Researcher: The design is a nanobody against a DUF1830 domain-containing protein from Nodosilinea.

Target sequence: MAYILSLLATESPTKSTPPLLCYHINDTCTTQIVRVMRASVCHFERIIFAGERILFEAFPDSYLEISSSLLGETLTSQIACRLLQVSEWAEA

Starting nanobody: EVQLVESGGGQVETGGSLRLSCQASGSTSSIEFMAWFRQRPGKEREFVATILWDNDEPTYGSSVKGRFTISRDNAKSTVYLQMNSLKPEDTAVYYCYAFYNGSPSWGQGTQVTVSS

Predicted structure:
């Protein structure tokens, strides 16, 4: 199952680089909590079940924080949203 | 493989409307979503609109929200971009995009020119 999430429109767009269109898939068998973070502020949080996908907007300086629980232990990782851009693969 | 062909570009006056089409062919059952991107003169490609393949859910970039509508023909693998209330800032090459099986596919692009 896939679904679209859109970030709340940022304040004025007058001085910012446009947001990136980003993609994430939970290809694990564990449930993930994902957060889009910018400057230590969480812009949105979502529970992503195994096999689910999200398509989301993020500012270029954002990162995705991915947390999961395995055998009672919380595992957390981070990935820059620039690395999740759907458009980057088109540069051939 | 998925192949994309855009059509419907052209010239239009400010405040006018234009409808772009993108026909997908090939392994279209593998498509996860389709999208429109545009490249304005001197700028990088930017997101315009997306549509999810399984439920037709749309999303829009902030600069076009309320003016552009993305839709899909269920009988064909064709996606449309209805562009209303066009502005000179919308002048760009518009690209159709498909994401399938972890891979992107791009169309050739179609020019849209909005005159004053």

How does it sit?

Modeller: The structures and binding effects all come from computation, not measurement. Numbering is sequential along each chain, not an antibody scheme.

In CDR1, Glu32 hydrogen-bonds to target Tyr23 and forms a salt bridge with Arg53, while Phe33 rests against Leu55 and Val86. In CDR2, Thr50 meets target Leu21, Leu52 meets Ala2 and Ile4, and Thr59 also reaches Ile4. In CDR3, Tyr97 lies against target Val86 and hydrogen-bonds to its backbone, Phe99 touches Tyr23 and Trp89, and Pro104 touches Trp89 and Ala90. From the framework, Phe37 and Trp106 contact target Ser87, and Phe47 contacts target Leu21 and Glu57.

Researcher: Take that as the baseline, meaning the best design so far. Does Tyr97Leu in the binder's CDR3 leave binding unchanged?

Modeller: Yes, predicted binding is about the same. Leucine cannot make the hydrogen bond to target Val86 and only grazes that residue, and binder Phe37 loses target Ser87. Binder Phe99 picks up Val86, which may compensate. The baseline keeps tyrosine.

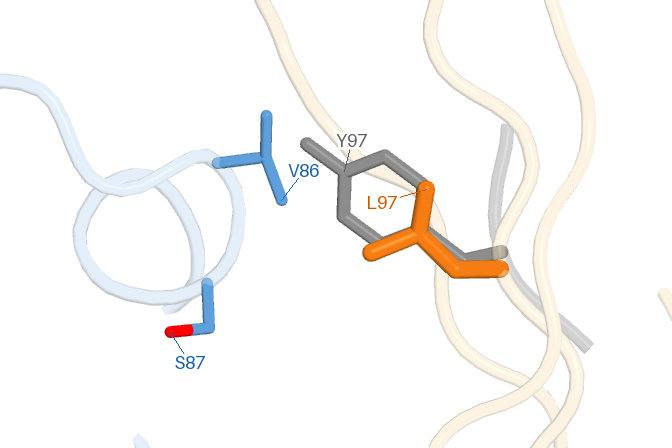
Tyr97Leu near target Val86 and Ser87, with the old side chain gray, the new one orange and target residues blue. Dashes in these pictures mark polar contacts in a single prediction; some don't hold up in repeat predictions, and the text doesn't count them.

Researcher: Is Phe33Trp in CDR1 a gain, a loss or neutral?

Modeller: A large predicted loss. Phenylalanine lies against target Leu55 and Val86, whereas the tryptophan variant has no reliable placement on the target. The larger ring may not fit the interface as it stands, so Phe33 stays.

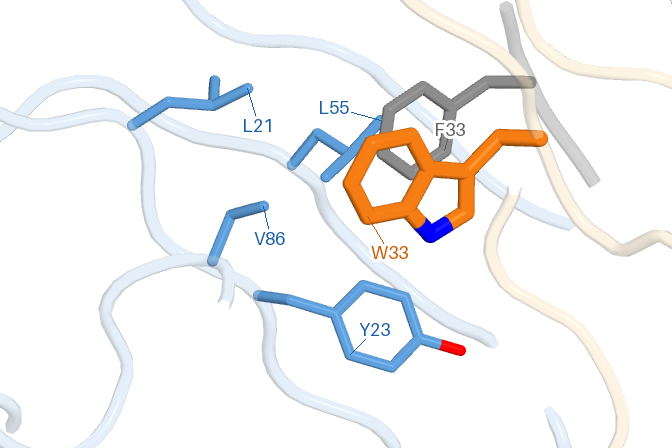
Phe33Trp with target Leu21, Tyr23, Leu55 and Val86.

Researcher: Does Thr50Leu in CDR2 hurt binding?

Modeller: No, it is predicted to help. Both side chains touch target Leu21, but leucine is longer and wholly nonpolar, which probably suits that hydrophobic strand residue. The gain comes even though binder Glu32 loses its hydrogen bond to Tyr23 and its packing against Arg53, and binder Phe33 loses Val86. This variant becomes the baseline.

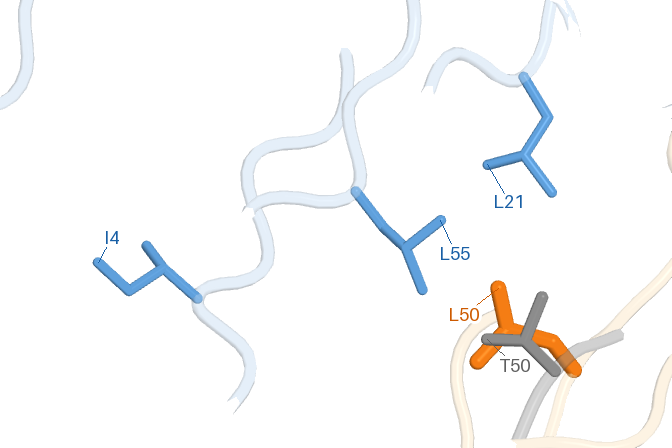
Thr50Leu with target Ile4, Leu21 and Leu55.

Researcher: Does Phe99Met in CDR3 leave binding unchanged?

Modeller: No, predicted binding goes down. Phenylalanine touches both Tyr23 and Trp89 on the target, while methionine keeps only Trp89. Binder Phe37 gains Val86, but a flexible chain seems a poor replacement for a flat ring beside these aromatics. Phe99 stays.

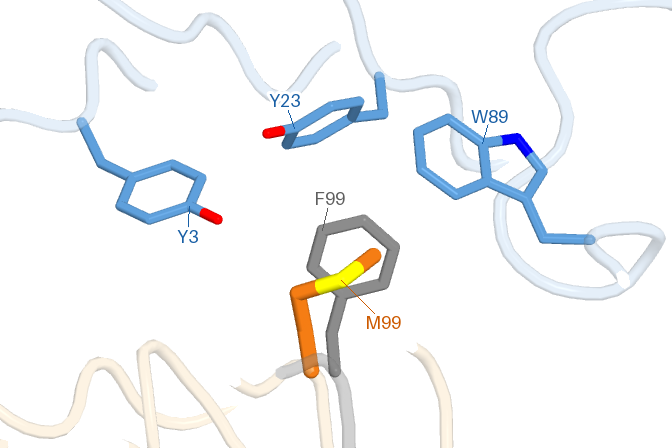
Phe99Met with target Tyr3, Tyr23 and Trp89.

Researcher: How would you label Leu52His in CDR2: gain, loss or neutral?

Modeller: A loss, and a large one in the prediction. In this baseline Leu52 lies against target Tyr3 and Leu5, a shift from its starting partners. With histidine, the binder cannot be placed with confidence. A polar ring plausibly suits that greasy stretch of strand poorly, and leucine is kept.

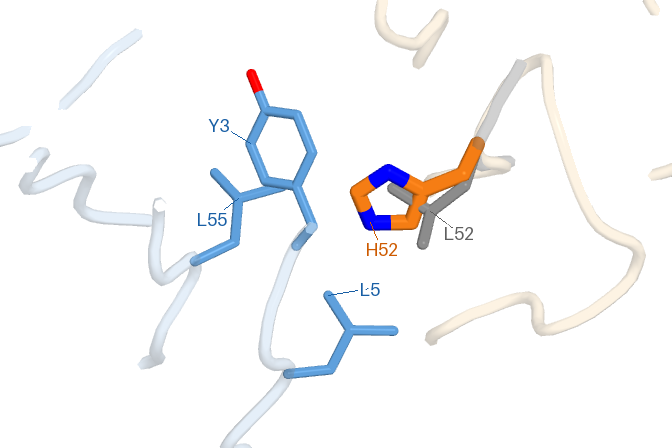
Leu52His, laid onto the earlier design's pose, with target Tyr3, Leu5 and Leu55.

Researcher: Does Glu32Met in CDR1 hurt?

Modeller: Yes, it badly hurts predicted binding. Glu32 now touches target Met1 and Tyr3, hydrogen-bonds to Tyr3 and keeps its salt bridge with Arg53. Methionine has similar reach but no carboxylate, and the variant's position is uncertain. Those polar links probably help locate the loop, so Glu32 stays.

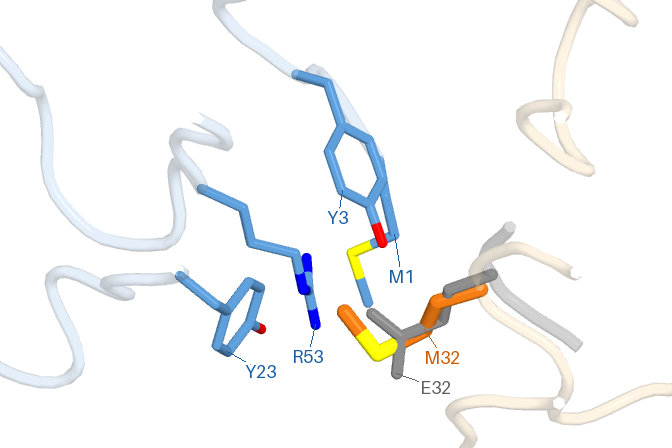
Glu32Met with target Met1, Tyr3, Tyr23 and Arg53.

Researcher: Is binding unchanged by Thr59Pro in CDR2?

Modeller: No, it is predicted to fall sharply. Proline touches target Leu7 just as threonine does, and binder Phe37 gains Val86, but binder Leu50 loses Leu21. Proline restricts the backbone and removes an amide hydrogen, so it may distort the segment that supports Leu50. Threonine is retained.

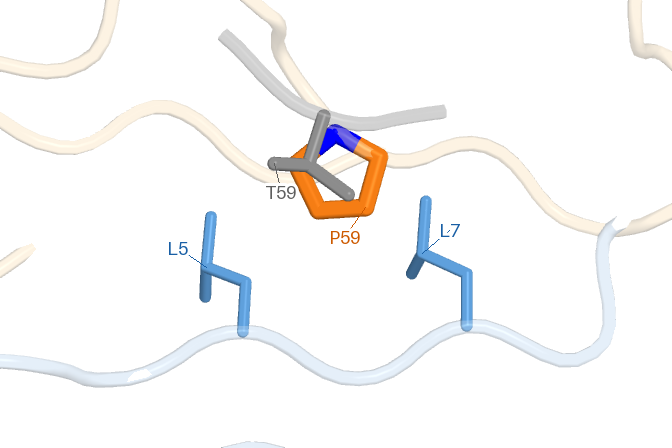
Thr59Pro with target Leu5 and Leu7.

Researcher: Gain, loss or neutral for Gly102Met in CDR3?

Modeller: Neutral, as modelled. Glycine only brushes target Trp89, while methionine settles against both Trp89 and Tyr23. The added contact brings no clear benefit, perhaps because ordering a flexible side chain has its own cost. The baseline keeps glycine.

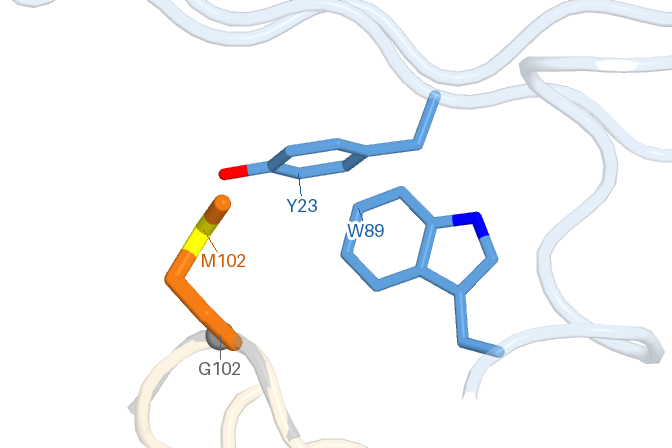
Gly102Met with target Tyr23 and Trp89.

Researcher: Does Gly102Ile hurt binding?

Modeller: No, predicted binding is essentially unchanged. Isoleucine turns glycine's glancing touch on target Trp89 into a fuller contact. Since a flexible side chain and a branched one fare alike, the position seems to tolerate nonpolar bulk without rewarding it. Gly102 stays.

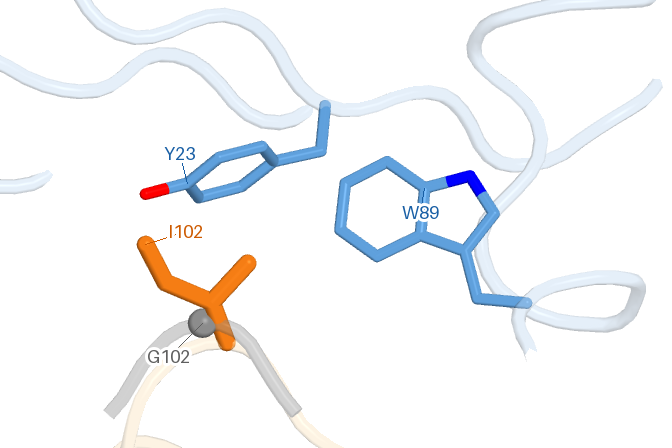
Gly102Ile with target Tyr23 and Trp89.

Researcher: Does Glu57Asp in the binder's CDR2 leave binding unchanged?

Modeller: No, computed binding drops. The binder's glutamate just reaches target Leu5. Aspartate keeps the charge but is one carbon shorter and makes no lasting target contact, while binder Phe37 gains Val86. Reach may matter, though so faint a contact hardly explains the drop. Glutamate is kept.

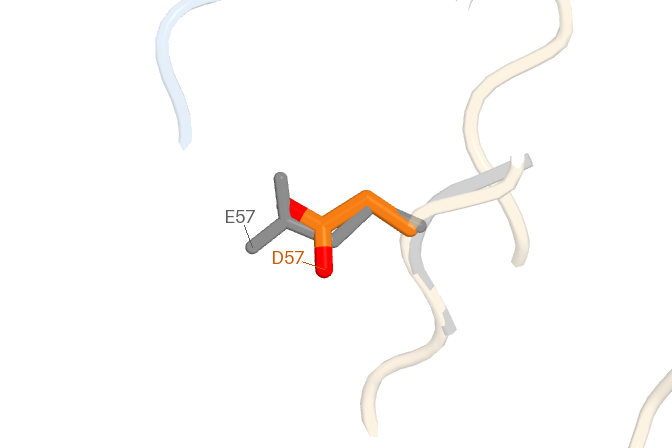
Glu57Asp, with the old binder laid onto the new pose and no target residue close enough to draw.

Researcher: What label does Phe33Tyr get?

Modeller: A large predicted loss. Phe33 currently rests against target Tyr3 and Leu55, and the tyrosine variant finds no dependable position. The only addition is a hydroxyl at the ring's tip, which may point into nonpolar surroundings without a partner. The baseline is unchanged.

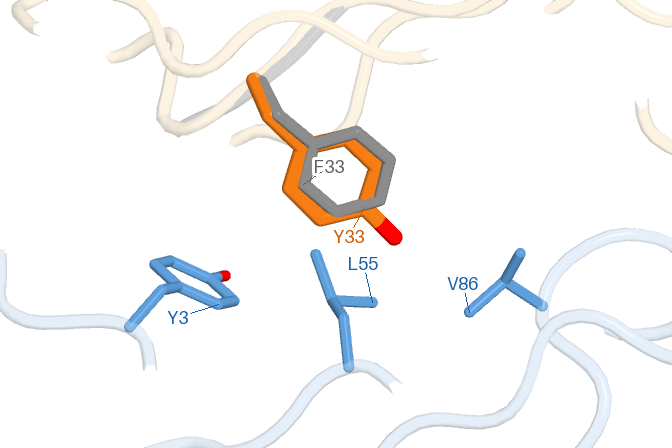
Phe33Tyr, laid onto the earlier design's pose, with target Tyr3, Leu55 and Val86.

Researcher: Does Ser103Arg in CDR3 hurt binding?

Modeller: No, the prediction is about level. Serine has no consistent target contact, while arginine reaches Ala92, the target's last residue. It gains no salt bridge, and a touch on that terminal loop probably counts for little. Serine stays.

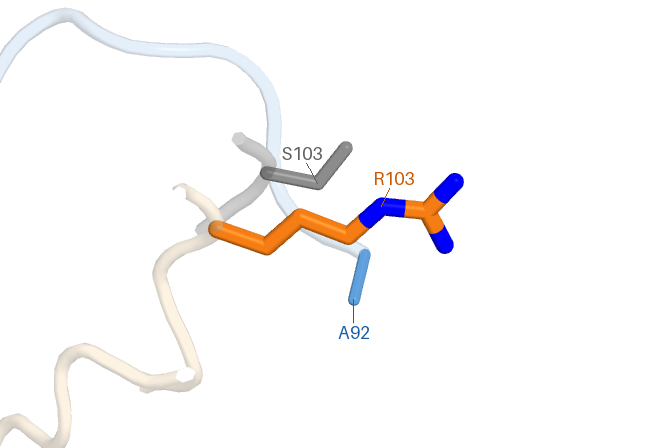
Ser103Arg with target Ala92.

Researcher: Does Tyr97His leave binding unchanged?

Modeller: No, predicted binding goes down steeply. Histidine still touches target Val86, and binder Phe99 gains that contact too, but the backbone hydrogen bond is gone. Leucine also gives up that bond, at no clear cost in the starting design, so histidine's polarity beside the valine may be the greater problem. Tyr97 stays.

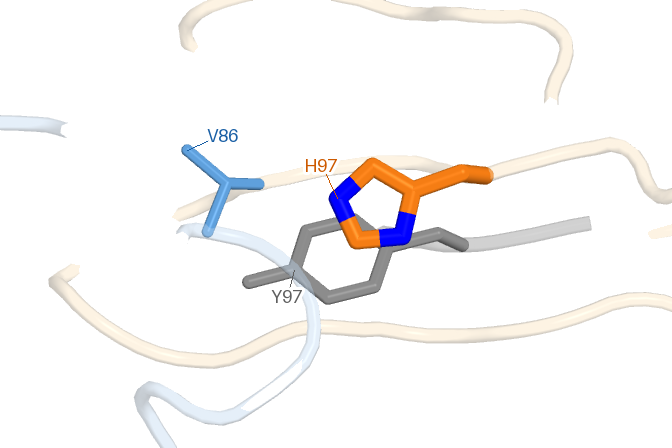
Tyr97His with target Val86.

Researcher: With Leu50 in the baseline, is Phe33Trp a gain, a loss or neutral?

Modeller: A predicted gain. Tryptophan keeps phenylalanine's contacts with target Tyr3 and Leu55, adds Leu21 and Val86, and hydrogen-bonds to Tyr3. Its broad ring spans the hydrophobic patch while offering an NH as a donor.

The same substitution fares far worse in the starting design, and the two backgrounds differ only at binder position 50. Leu50 presumably rearranges the interface so that the ring fits. This variant, with Leu50 and Trp33, becomes the baseline.

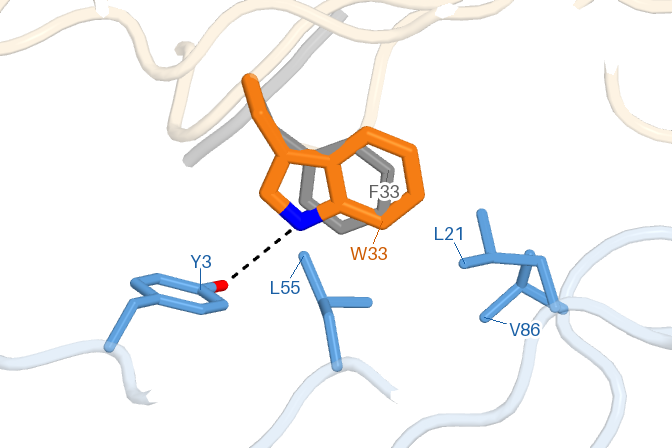
Phe33Trp with target Tyr3, Leu21, Leu55 and Val86.

Researcher: Does Trp33Leu hurt binding?

Modeller: Yes, severely, according to the prediction. Tryptophan bridges target Tyr3, Leu21, Leu55 and Val86, and with leucine no trustworthy arrangement emerges. Leucine is smaller and cannot hydrogen-bond to Tyr3 through its side chain, so being hydrophobic appears insufficient here. Trp33 is kept.

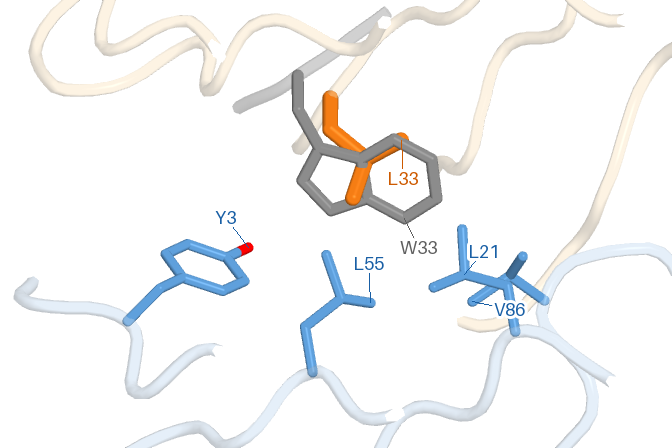
Trp33Leu with target Tyr3, Leu21, Leu55 and Val86.

Researcher: Is binding unchanged with Tyr97Arg?

Modeller: No, it is predicted to be much weaker. Tyrosine both covers target Val86 and bonds to its backbone, while the arginine variant cannot be positioned reliably. Taken with leucine and histidine, this suggests that the site prefers a largely nonpolar side chain and resists charge. Tyrosine stays.

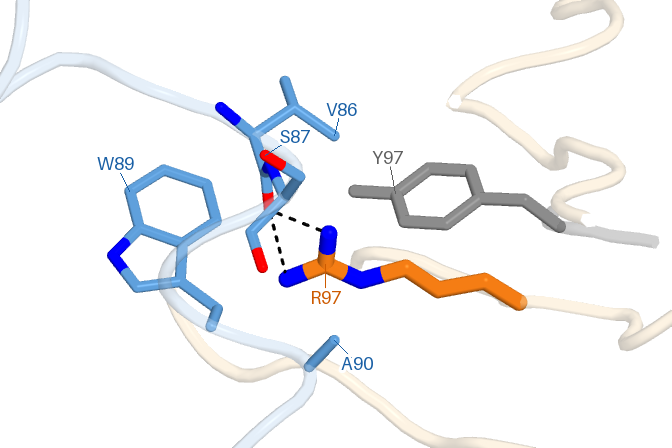
Tyr97Arg with target Val86, Ser87, Trp89 and Ala90.

Researcher: On the Trp33 baseline, is Ser103Arg a gain, a loss or neutral?

Modeller: Neutral again in the prediction. Serine now touches target Ala92 itself, and arginine simply preserves that contact. Its length and charge seem to add nothing, so serine remains.

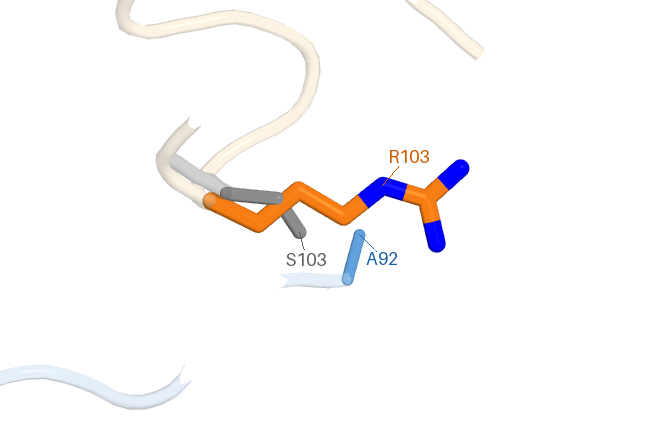
Ser103Arg beside target Ala92.

Researcher: Does Phe99Ile hurt binding?

Modeller: Yes, predicted binding suffers greatly. Phenylalanine contacts target Tyr23 and Trp89, whereas the isoleucine variant's placement is unclear. Isoleucine is shorter and branches close to the backbone, so it probably cannot cover both rings, as methionine also fails to do. Phe99 stays.

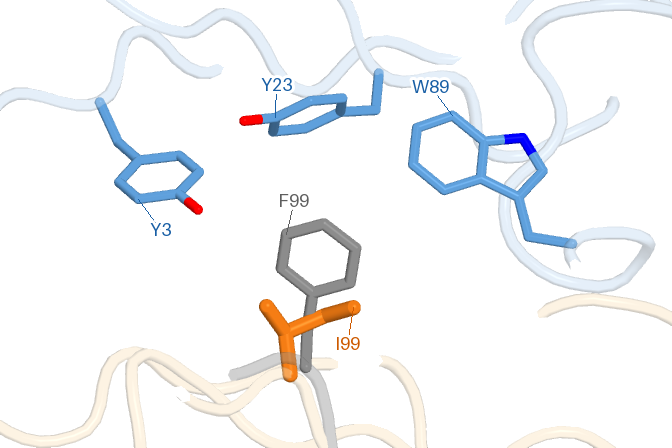
Phe99Ile, laid onto the earlier design's pose, with target Tyr3, Tyr23 and Trp89.

Researcher: Which design comes out best overall?

Modeller: The one carrying Thr50Leu and Phe33Trp. It is predicted to bind far better than the start, and its interface is modelled with confidence.

Final nanobody: EVQLVESGGGQVETGGSLRLSCQASGSTSSIEWMAWFRQRPGKEREFVALILWDNDEPTYGSSVKGRFTISRDNAKSTVYLQMNSLKPEDTAVYYCYAFYNGSPSWGQGTQVTVSS

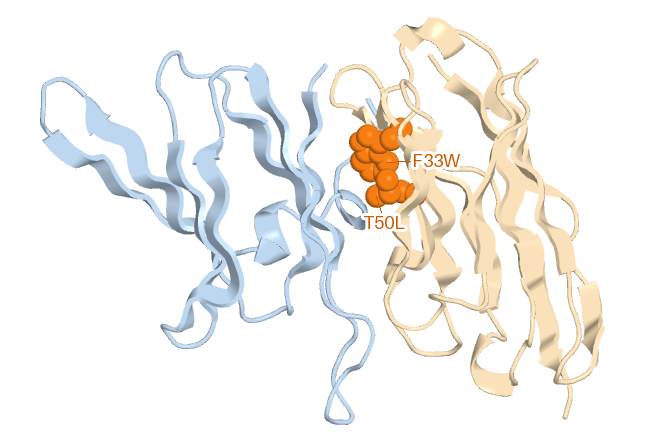
The whole final complex, with the target pale blue, the binder pale orange and the side chains that differ from the start as orange spheres.

Researcher: What does this target want from a binder?

Modeller: The predictions favor nonpolar coverage of the target's strands, supported by a few polar links. Binder Leu50 covers target Leu21 and Leu55, and Leu52 covers Tyr3 and Leu5. Position 33 does best as tryptophan, spanning that patch and hydrogen-bonding to Tyr3, but only with Leu50 present. Position 32 favors glutamate, which pairs with target Arg53 and Tyr3.

In CDR3, they favor phenylalanine at 99, against target Tyr23 and Trp89, and tyrosine at 97, against Val86, though leucine is tolerated there in the starting design. Binder Phe37, Phe47, Pro104 and Trp106 also make contacts, but no variant tests them.

The predictions disfavor histidine at binder position 52, histidine or arginine at 97, tyrosine or leucine at 33, methionine at 32, methionine or isoleucine at 99, proline at 59 and aspartate at 57. Larger side chains at 102 and 103 can add contact without improving predicted binding. What they favor most is a side chain that fits its neighbors on the binder as well as the target surface it faces.